# Editing a minibinder against a bacterial response regulator

The target is a response regulator from Alphaproteobacteria: MFAEHKRLLAIDDDVSSAELIVRIAERCRYEAFATSDSRGVMNLASALKPSILAVDICMPNLDANDLFELLAGEQYRGRILIVSGQEPKVLEETRQRALALGLDAPFALLKPLDIPSLRNILLDRDLASAA

The starting design is an 82-residue minibinder: GTIEIEVEGPKELSEEVKELARKMIEKAIEKFRNNPHLRPYLVWGEIEDSNGRYFVLVLMGRLSDSGDLNLLVKVMEKPLPN

Folding the sequences together gives this model.
């Protein structure tokens, strides 16, 4: 097997959003996977060592603050893409908390997902604009 | 095409852990054969035996240009609880 080293893991219980993220990531040459089960995220992150975690912070069984603390404690070195159907202010506050923990979270996306924005993020084209 | 399986993990595993991994691999292959357009997916499980706790992961990647199906199997020992 000659797998690409770029991996994306999407954590989202909204099947439509998860499938869109995976499909676009595959077109951007990621090996992409999705799960709706937040309980396994830390084990999956350790096993996959994904370059991007796309996290839906609106999941009813996910505490984003706890997840970010665990990721920081495990020294996750990949990028976090925060996804939300919540208000932009909540999304930005959540992103700032991830940054305060030292995580690489330069972007956040509101649902419904804008395909061009997602593609640009996955290709790293707009990294400077997140700062 | 062929099926390529890459296995990562401890060199000595109980038959219980090996059987879980084998069943997960067989299920992944069966799903691909029944639906060759199946999107890449992952399946994971946890198992505890007399030697410890394990996390087992099977990743089914995309089909290669030559038609080969690639599976990556990772078995990880979990630390004991504090």

The site centres on a nonpolar patch made by target Phe33, Leu44, Ala47 and Leu48, bordered by polar and charged residues such as Arg7, Glu19, Glu26, Glu31, Asp37 and Asn43. The binder lays its second, third and fourth strands across this patch. All structures and binding outcomes here are computer predictions, not measurements. Each design is one edit away from the current lead, which is initially the starting design.

1. Binder Asn70 to Phe changes a fourth-strand residue that has no consistent contact with the target. This variant is predicted to bind worse than the current lead. It has no reliable placement on the target, and the contacts do not explain the loss.

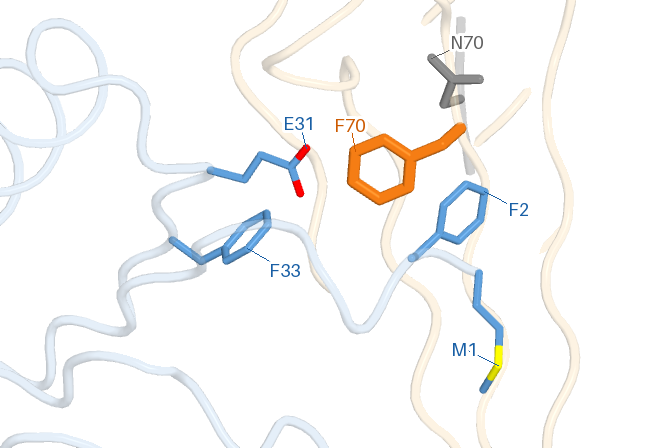
Asn70 to Phe, with the old side chain gray, the new one orange, and target Met1, Phe2, Glu31 and Phe33 blue. Here and below, any dashes link polar atoms that lie close in one sampled model; some don't hold up in repeat predictions, and the text doesn't count them.

2. Binder Trp44 to Phe shrinks a second-strand ring that lies against target Gly40 and Leu44. Predicted binding is impaired, and no convincing complex emerges. Glycine leaves room on a helix surface, which the broad indole may cover better than a phenyl ring can.

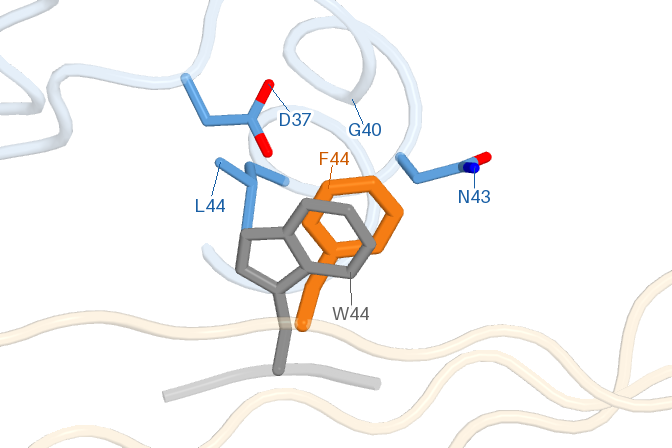
Trp44 to Phe, with target Asp37, Gly40, Asn43 and Leu44.

3. Binder Phe55 to Gln replaces a third-strand ring resting on target Asn43 and Leu44. The variant shows reduced binding in the prediction, and its position is uncertain. A flexible polar amide is probably a poor cover for the target's leucine.

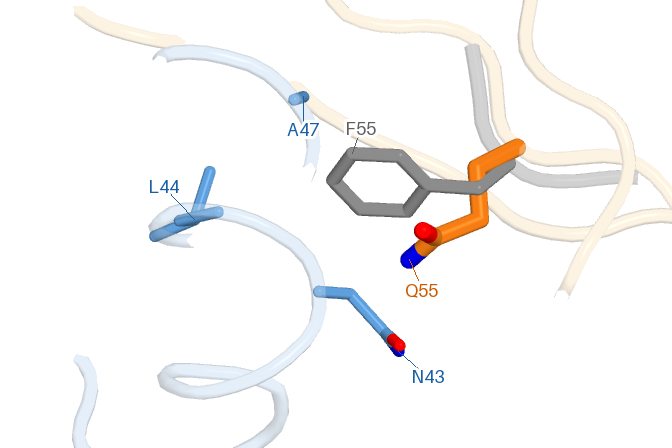
Phe55 to Gln, with target Asn43, Leu44 and Ala47.

4. Binder Lys74 to Gln removes a fourth-strand positive charge near target Arg7. The lysine also leans on target Ala47 and hydrogen-bonds to its backbone. The edit leaves a weaker predicted binder with no dependable pose. Any relief from repulsion seems to be outweighed, perhaps by poorer packing on the alanine.

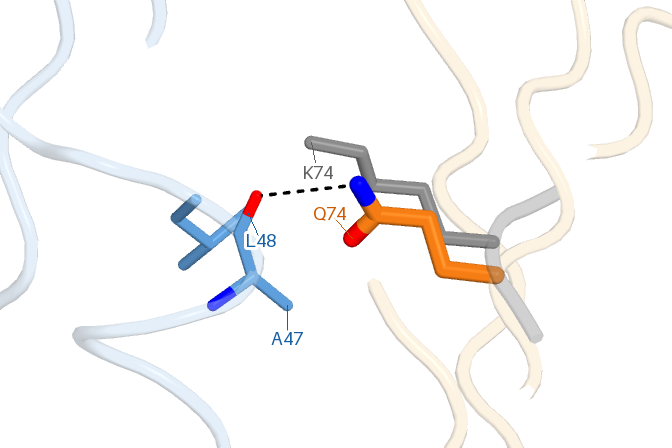
Lys74 to Gln, with target Ala47 and Leu48.

5. Binder Arg39 to Ala trims a loop residue that touches target Glu19 and Arg23. The edit is computed to be roughly affinity-neutral and is not kept. The alanine meets target Glu19 and Val22, while binder Pro40 gains a backbone hydrogen bond with target Ala34. Binder Tyr41 also reaches that alanine and hydrogen-bonds to target Ser36, but binder Leu42 leaves target Phe33. Gains and losses may simply cancel.

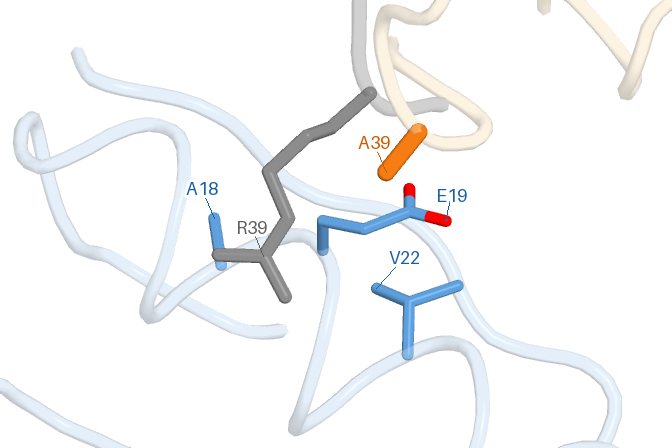
Arg39 to Ala, with the old binder laid onto the new pose beside target Ala18, Glu19 and Val22.

6. Binder Arg62 to Ala shortens a third-strand side chain that only grazes target Glu31. Modelled binding is worse, with no trustworthy arrangement of the two chains. So faint a contact explains little, though the arginine may attract the target's acidic residues from a distance.

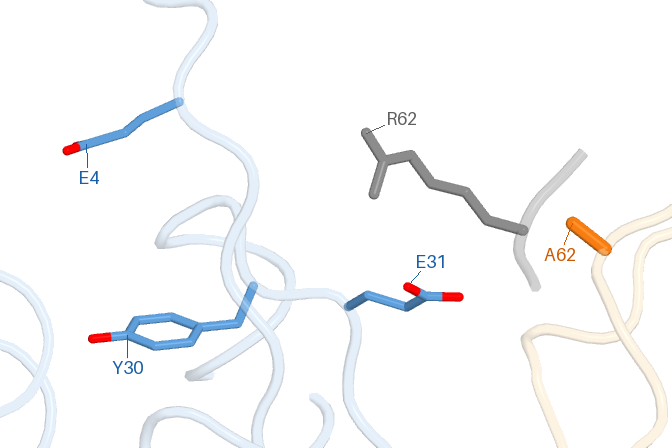
Arg62 to Ala, with target Glu4, Tyr30 and Glu31.

7. Binder Phe55 to Trp enlarges the ring that sits on target Asn43 and Leu44. The prediction is that this variant binds worse, and its pose is unresolved. Since glutamine also loses here, the position seems to depend on phenylalanine's size and shape as well as its nonpolar surface.

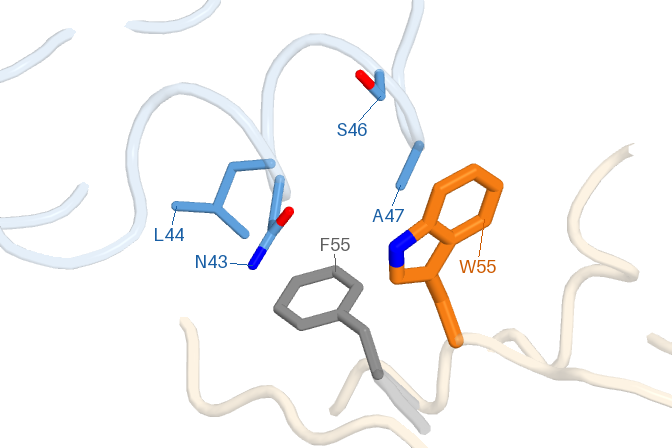
Phe55 to Trp, with target Asn43, Leu44, Ser46 and Ala47.

8. Binder Lys74 to Ser puts a short hydroxyl side chain where lysine reaches target Ala47 and approaches Arg7. Computed binding is impaired, and the binder cannot be placed with confidence. As with glutamine, a neutral polar residue probably fails to replace the packing of lysine's hydrocarbon stem.

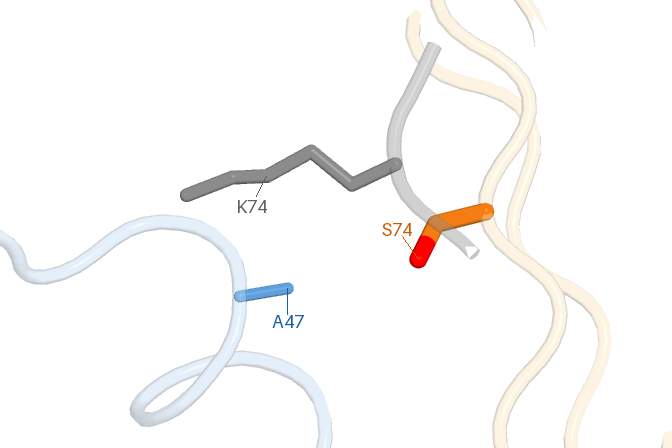
Lys74 to Ser, with target Ala47.

9. Binder Met76 to His changes another fourth-strand residue in contact with target Ala47. The variant shows reduced predicted binding, without a well-defined complex. A rigid polar ring may fit this helix surface less readily than flexible, nonpolar methionine.

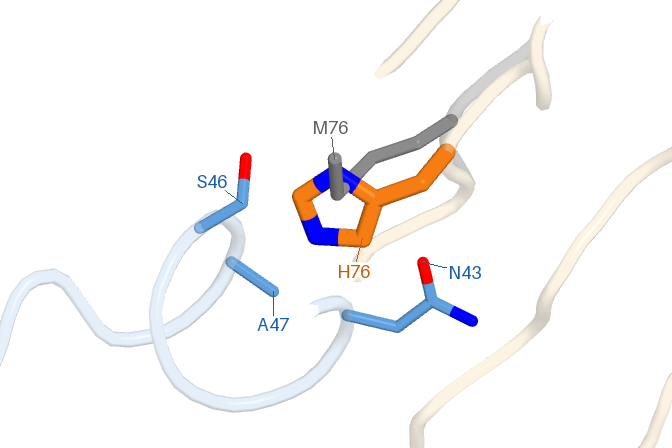
Met76 to His, with the variant laid onto the earlier design's pose beside target Asn43, Ser46 and Ala47.

10. Binder Leu42 to Tyr alters a second-strand residue nestled against target Phe33 and Leu44. This leaves a binder expected to be weaker, whose new contacts cannot be read reliably. The middle of the nonpolar patch may lack room for the ring or a partner for its hydroxyl.

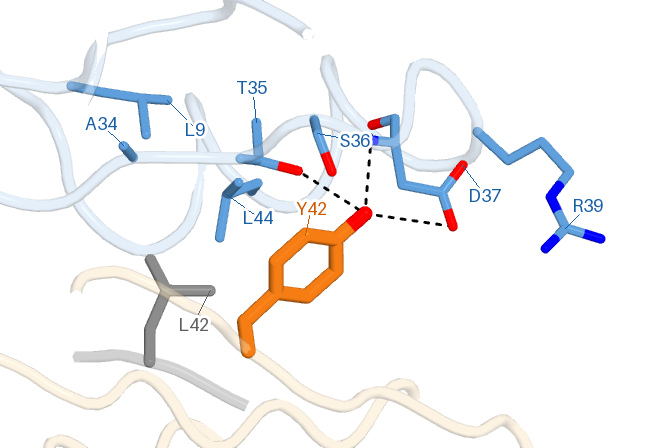
Leu42 to Tyr, with target Leu9, Ala34, Thr35, Ser36, Asp37, Arg39 and Leu44.

11. Binder Lys74 to Tyr puts an aromatic ring in place of the lysine beside target Ala47 and Arg7. This variant is predicted to bind far better and becomes the current lead. Tyrosine still rests on the alanine, without the backbone hydrogen bond or the like charge, and the pose shifts. Binder Leu42 reaches target Leu48, and binder Trp44 hydrogen-bonds to target Asp37 and touches Asn43. Binder Glu46 loses its hydrogen bond to target Asn43, and binder Phe55 leaves target Asn43 and Leu44. Given the losses with glutamine and serine, the likely advantage is shedding the charge while keeping a substantial packing surface.

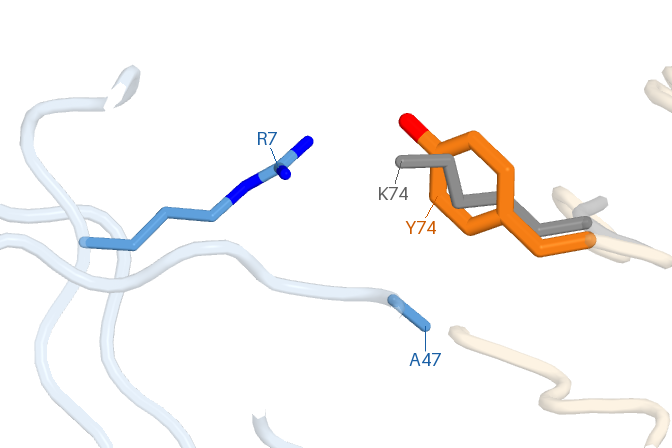
Lys74 to Tyr, with target Arg7 and Ala47.

12. Binder Pro40 to Tyr replaces a second-strand residue that touches target Phe33. Predicted binding is better, so the current lead now carries both tyrosines. The new residue spreads over target Val22, Phe33 and Ala34 and hydrogen-bonds to the Ala34 backbone. Binder Arg62 gains a salt bridge with target Glu26 and a hydrogen bond to the backbone of target Ala32. These additions plausibly outweigh the closer approach of binder Arg39 to the positive target Arg23.

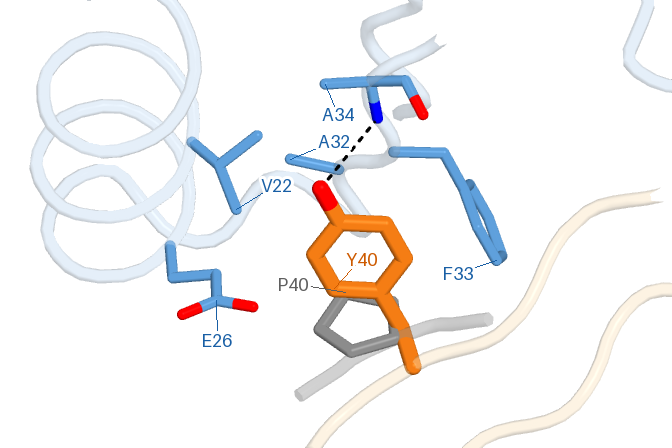
Pro40 to Tyr, with target Val22, Glu26, Ala32, Phe33 and Ala34.

13. Binder Gly61 to Ala adds a methyl group at a third-strand position that just brushes target Phe33. The edit is predicted to be about affinity-neutral and is not carried forward. Alanine makes the same marginal contact, so the methyl appears to be tolerated without contributing.

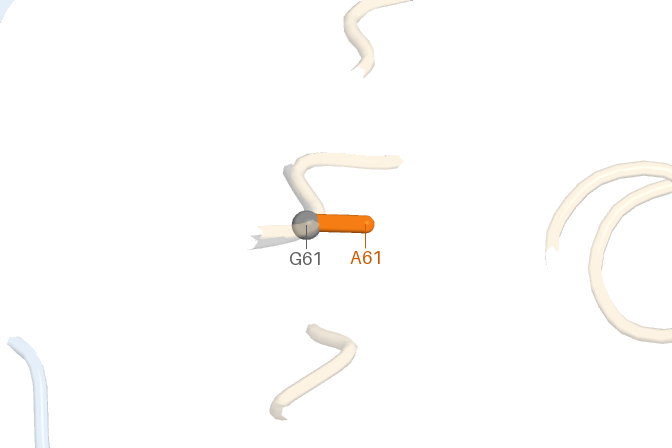
Gly61 to Ala, with no target residue close enough to be drawn.

14. Binder Gly61 to Lys puts a long, charged side chain at that same glancing contact with target Phe33. Modelled binding is far worse. The lysine lies on Phe33 and forms a salt bridge with target Glu31, but also approaches target Arg7. In the shifted pose, binder Tyr40 loses its packing on target Ala34, binder Leu42 leaves target Leu48, and binder Trp44 touches target Asp37 without hydrogen-bonding. Binder Phe55 returns to target Asn43 and Leu44. Repulsion and displacement probably cost more than the salt bridge provides.

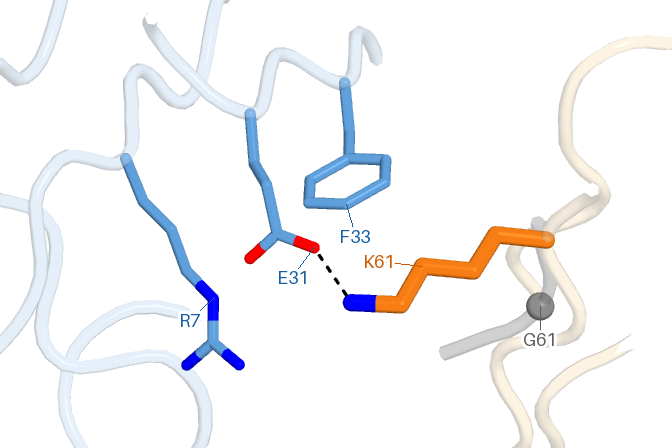
Gly61 to Lys, with target Arg7, Glu31 and Phe33.

15. Binder Val43 to Ser changes a second-strand residue that scarcely reaches target Leu44. The variant shows greatly reduced predicted binding. Serine makes no lasting contact, and the binder moves. Its Leu42 leaves target Phe33 and Leu48, and its Trp44 loses the bond to target Asp37, while its Phe55, Leu57 and Leu59 meet target Asn43, Leu48 and Phe33, respectively. Valine favors strands and may help hold its two neighbours in position.

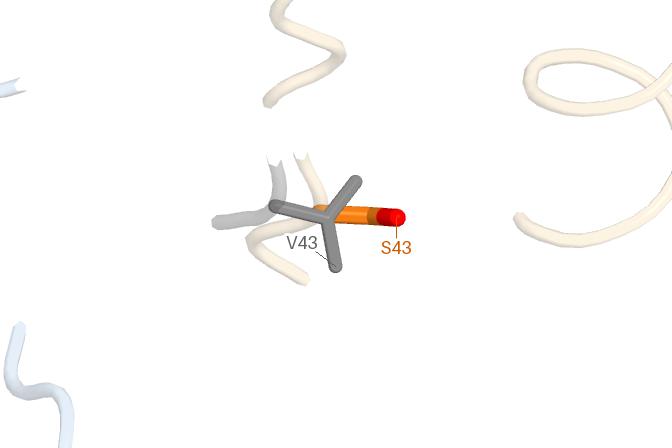
Val43 to Ser, with no target residue near enough to appear.

16. Binder Trp44 to Phe is tried again, now where the indole hydrogen-bonds to target Asp37 and covers target Arg39, Gly40, Asn43 and Leu44. It leaves a far weaker predicted binder with no credible pose. The smaller ring loses in both backgrounds, suggesting that breadth matters, and here it also removes the hydrogen-bond donor.

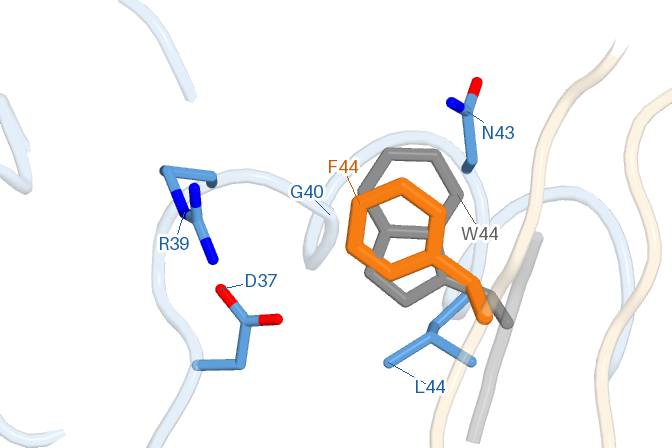
Trp44 to Phe, with target Asp37, Arg39, Gly40, Asn43 and Leu44.

17. Binder Met76 to Ile puts a branched side chain where methionine now spans target Ser46 and Ala47. The edit is computed to be affinity-reducing. Isoleucine keeps only the alanine contact, and a new hydrogen bond from binder Lys78 to target Asn43 does not compensate. Reach seems to matter alongside nonpolar character.

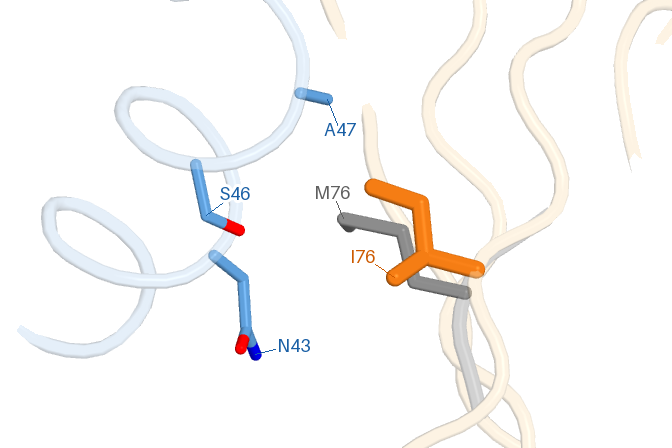
Met76 to Ile, with target Asn43, Ser46 and Ala47.

18. Binder Met76 to Asn substitutes a short amide for the side chain lying across target Ser46 and Ala47. Predicted binding is worse, and asparagine only skims the alanine. Taken with histidine and isoleucine, this suggests a preference for a long, flexible, nonpolar chain.

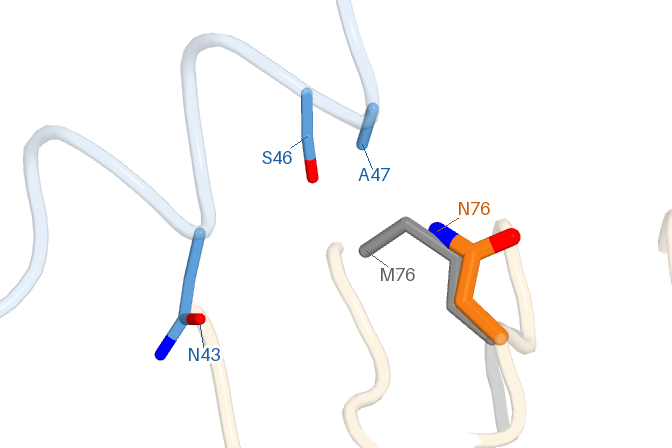
Met76 to Asn, with target Asn43, Ser46 and Ala47.

The best overall is design 12, which combines Lys74 to Tyr with Pro40 to Tyr and is predicted to bind far better than the start, with a confidently modelled interface: GTIEIEVEGPKELSEEVKELARKMIEKAIEKFRNNPHLRYYLVWGEIEDSNGRYFVLVLMGRLSDSGDLNLLVYVMEKPLPN

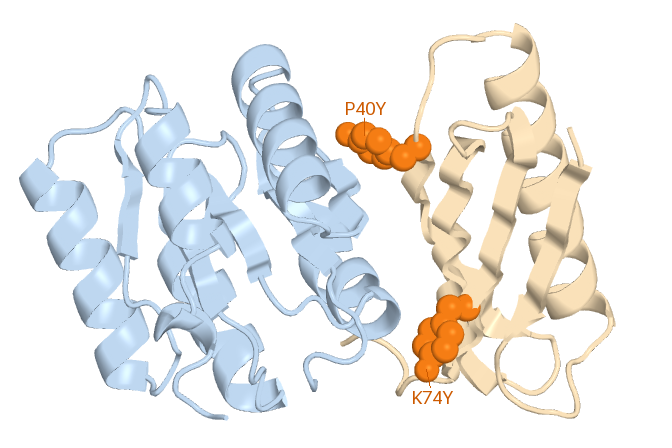
The whole final complex, with the target pale blue, the binder pale orange and the side chains that differ from the start as orange spheres.

The predictions favor a nonpolar centre flanked by aromatic rings. Binder Leu42 covers target Phe33, Leu44 and Leu48. Binder Tyr40 and Trp44 each combine broad packing with a hydrogen bond, to the backbone of target Ala34 and to target Asp37, respectively. Over target Ala47, the preferred pair is a large uncharged ring at binder position 74 and a flexible methionine at 76.

The binder's third strand now contributes Val56, Val58 and Met60 in place of Phe55, Leu57 and Leu59, although no edit tests the new trio. At the rim, binder Arg62 pairs with target Glu26 and Glu31, and binder Lys78 hydrogen-bonds to target Ser46. Binder Arg39 pairs with target Glu19 and Glu26, though it appears dispensable in the starting design.

In the binder, the predictions argue against a smaller ring at 44, tyrosine at 42, small polar residues at 74, and shorter or more polar ones at 76. They also favor keeping Val43, Arg62 and Asn70 and leaving position 61 small and uncharged, since even residues that hardly meet the target can affect how the binder is expected to sit.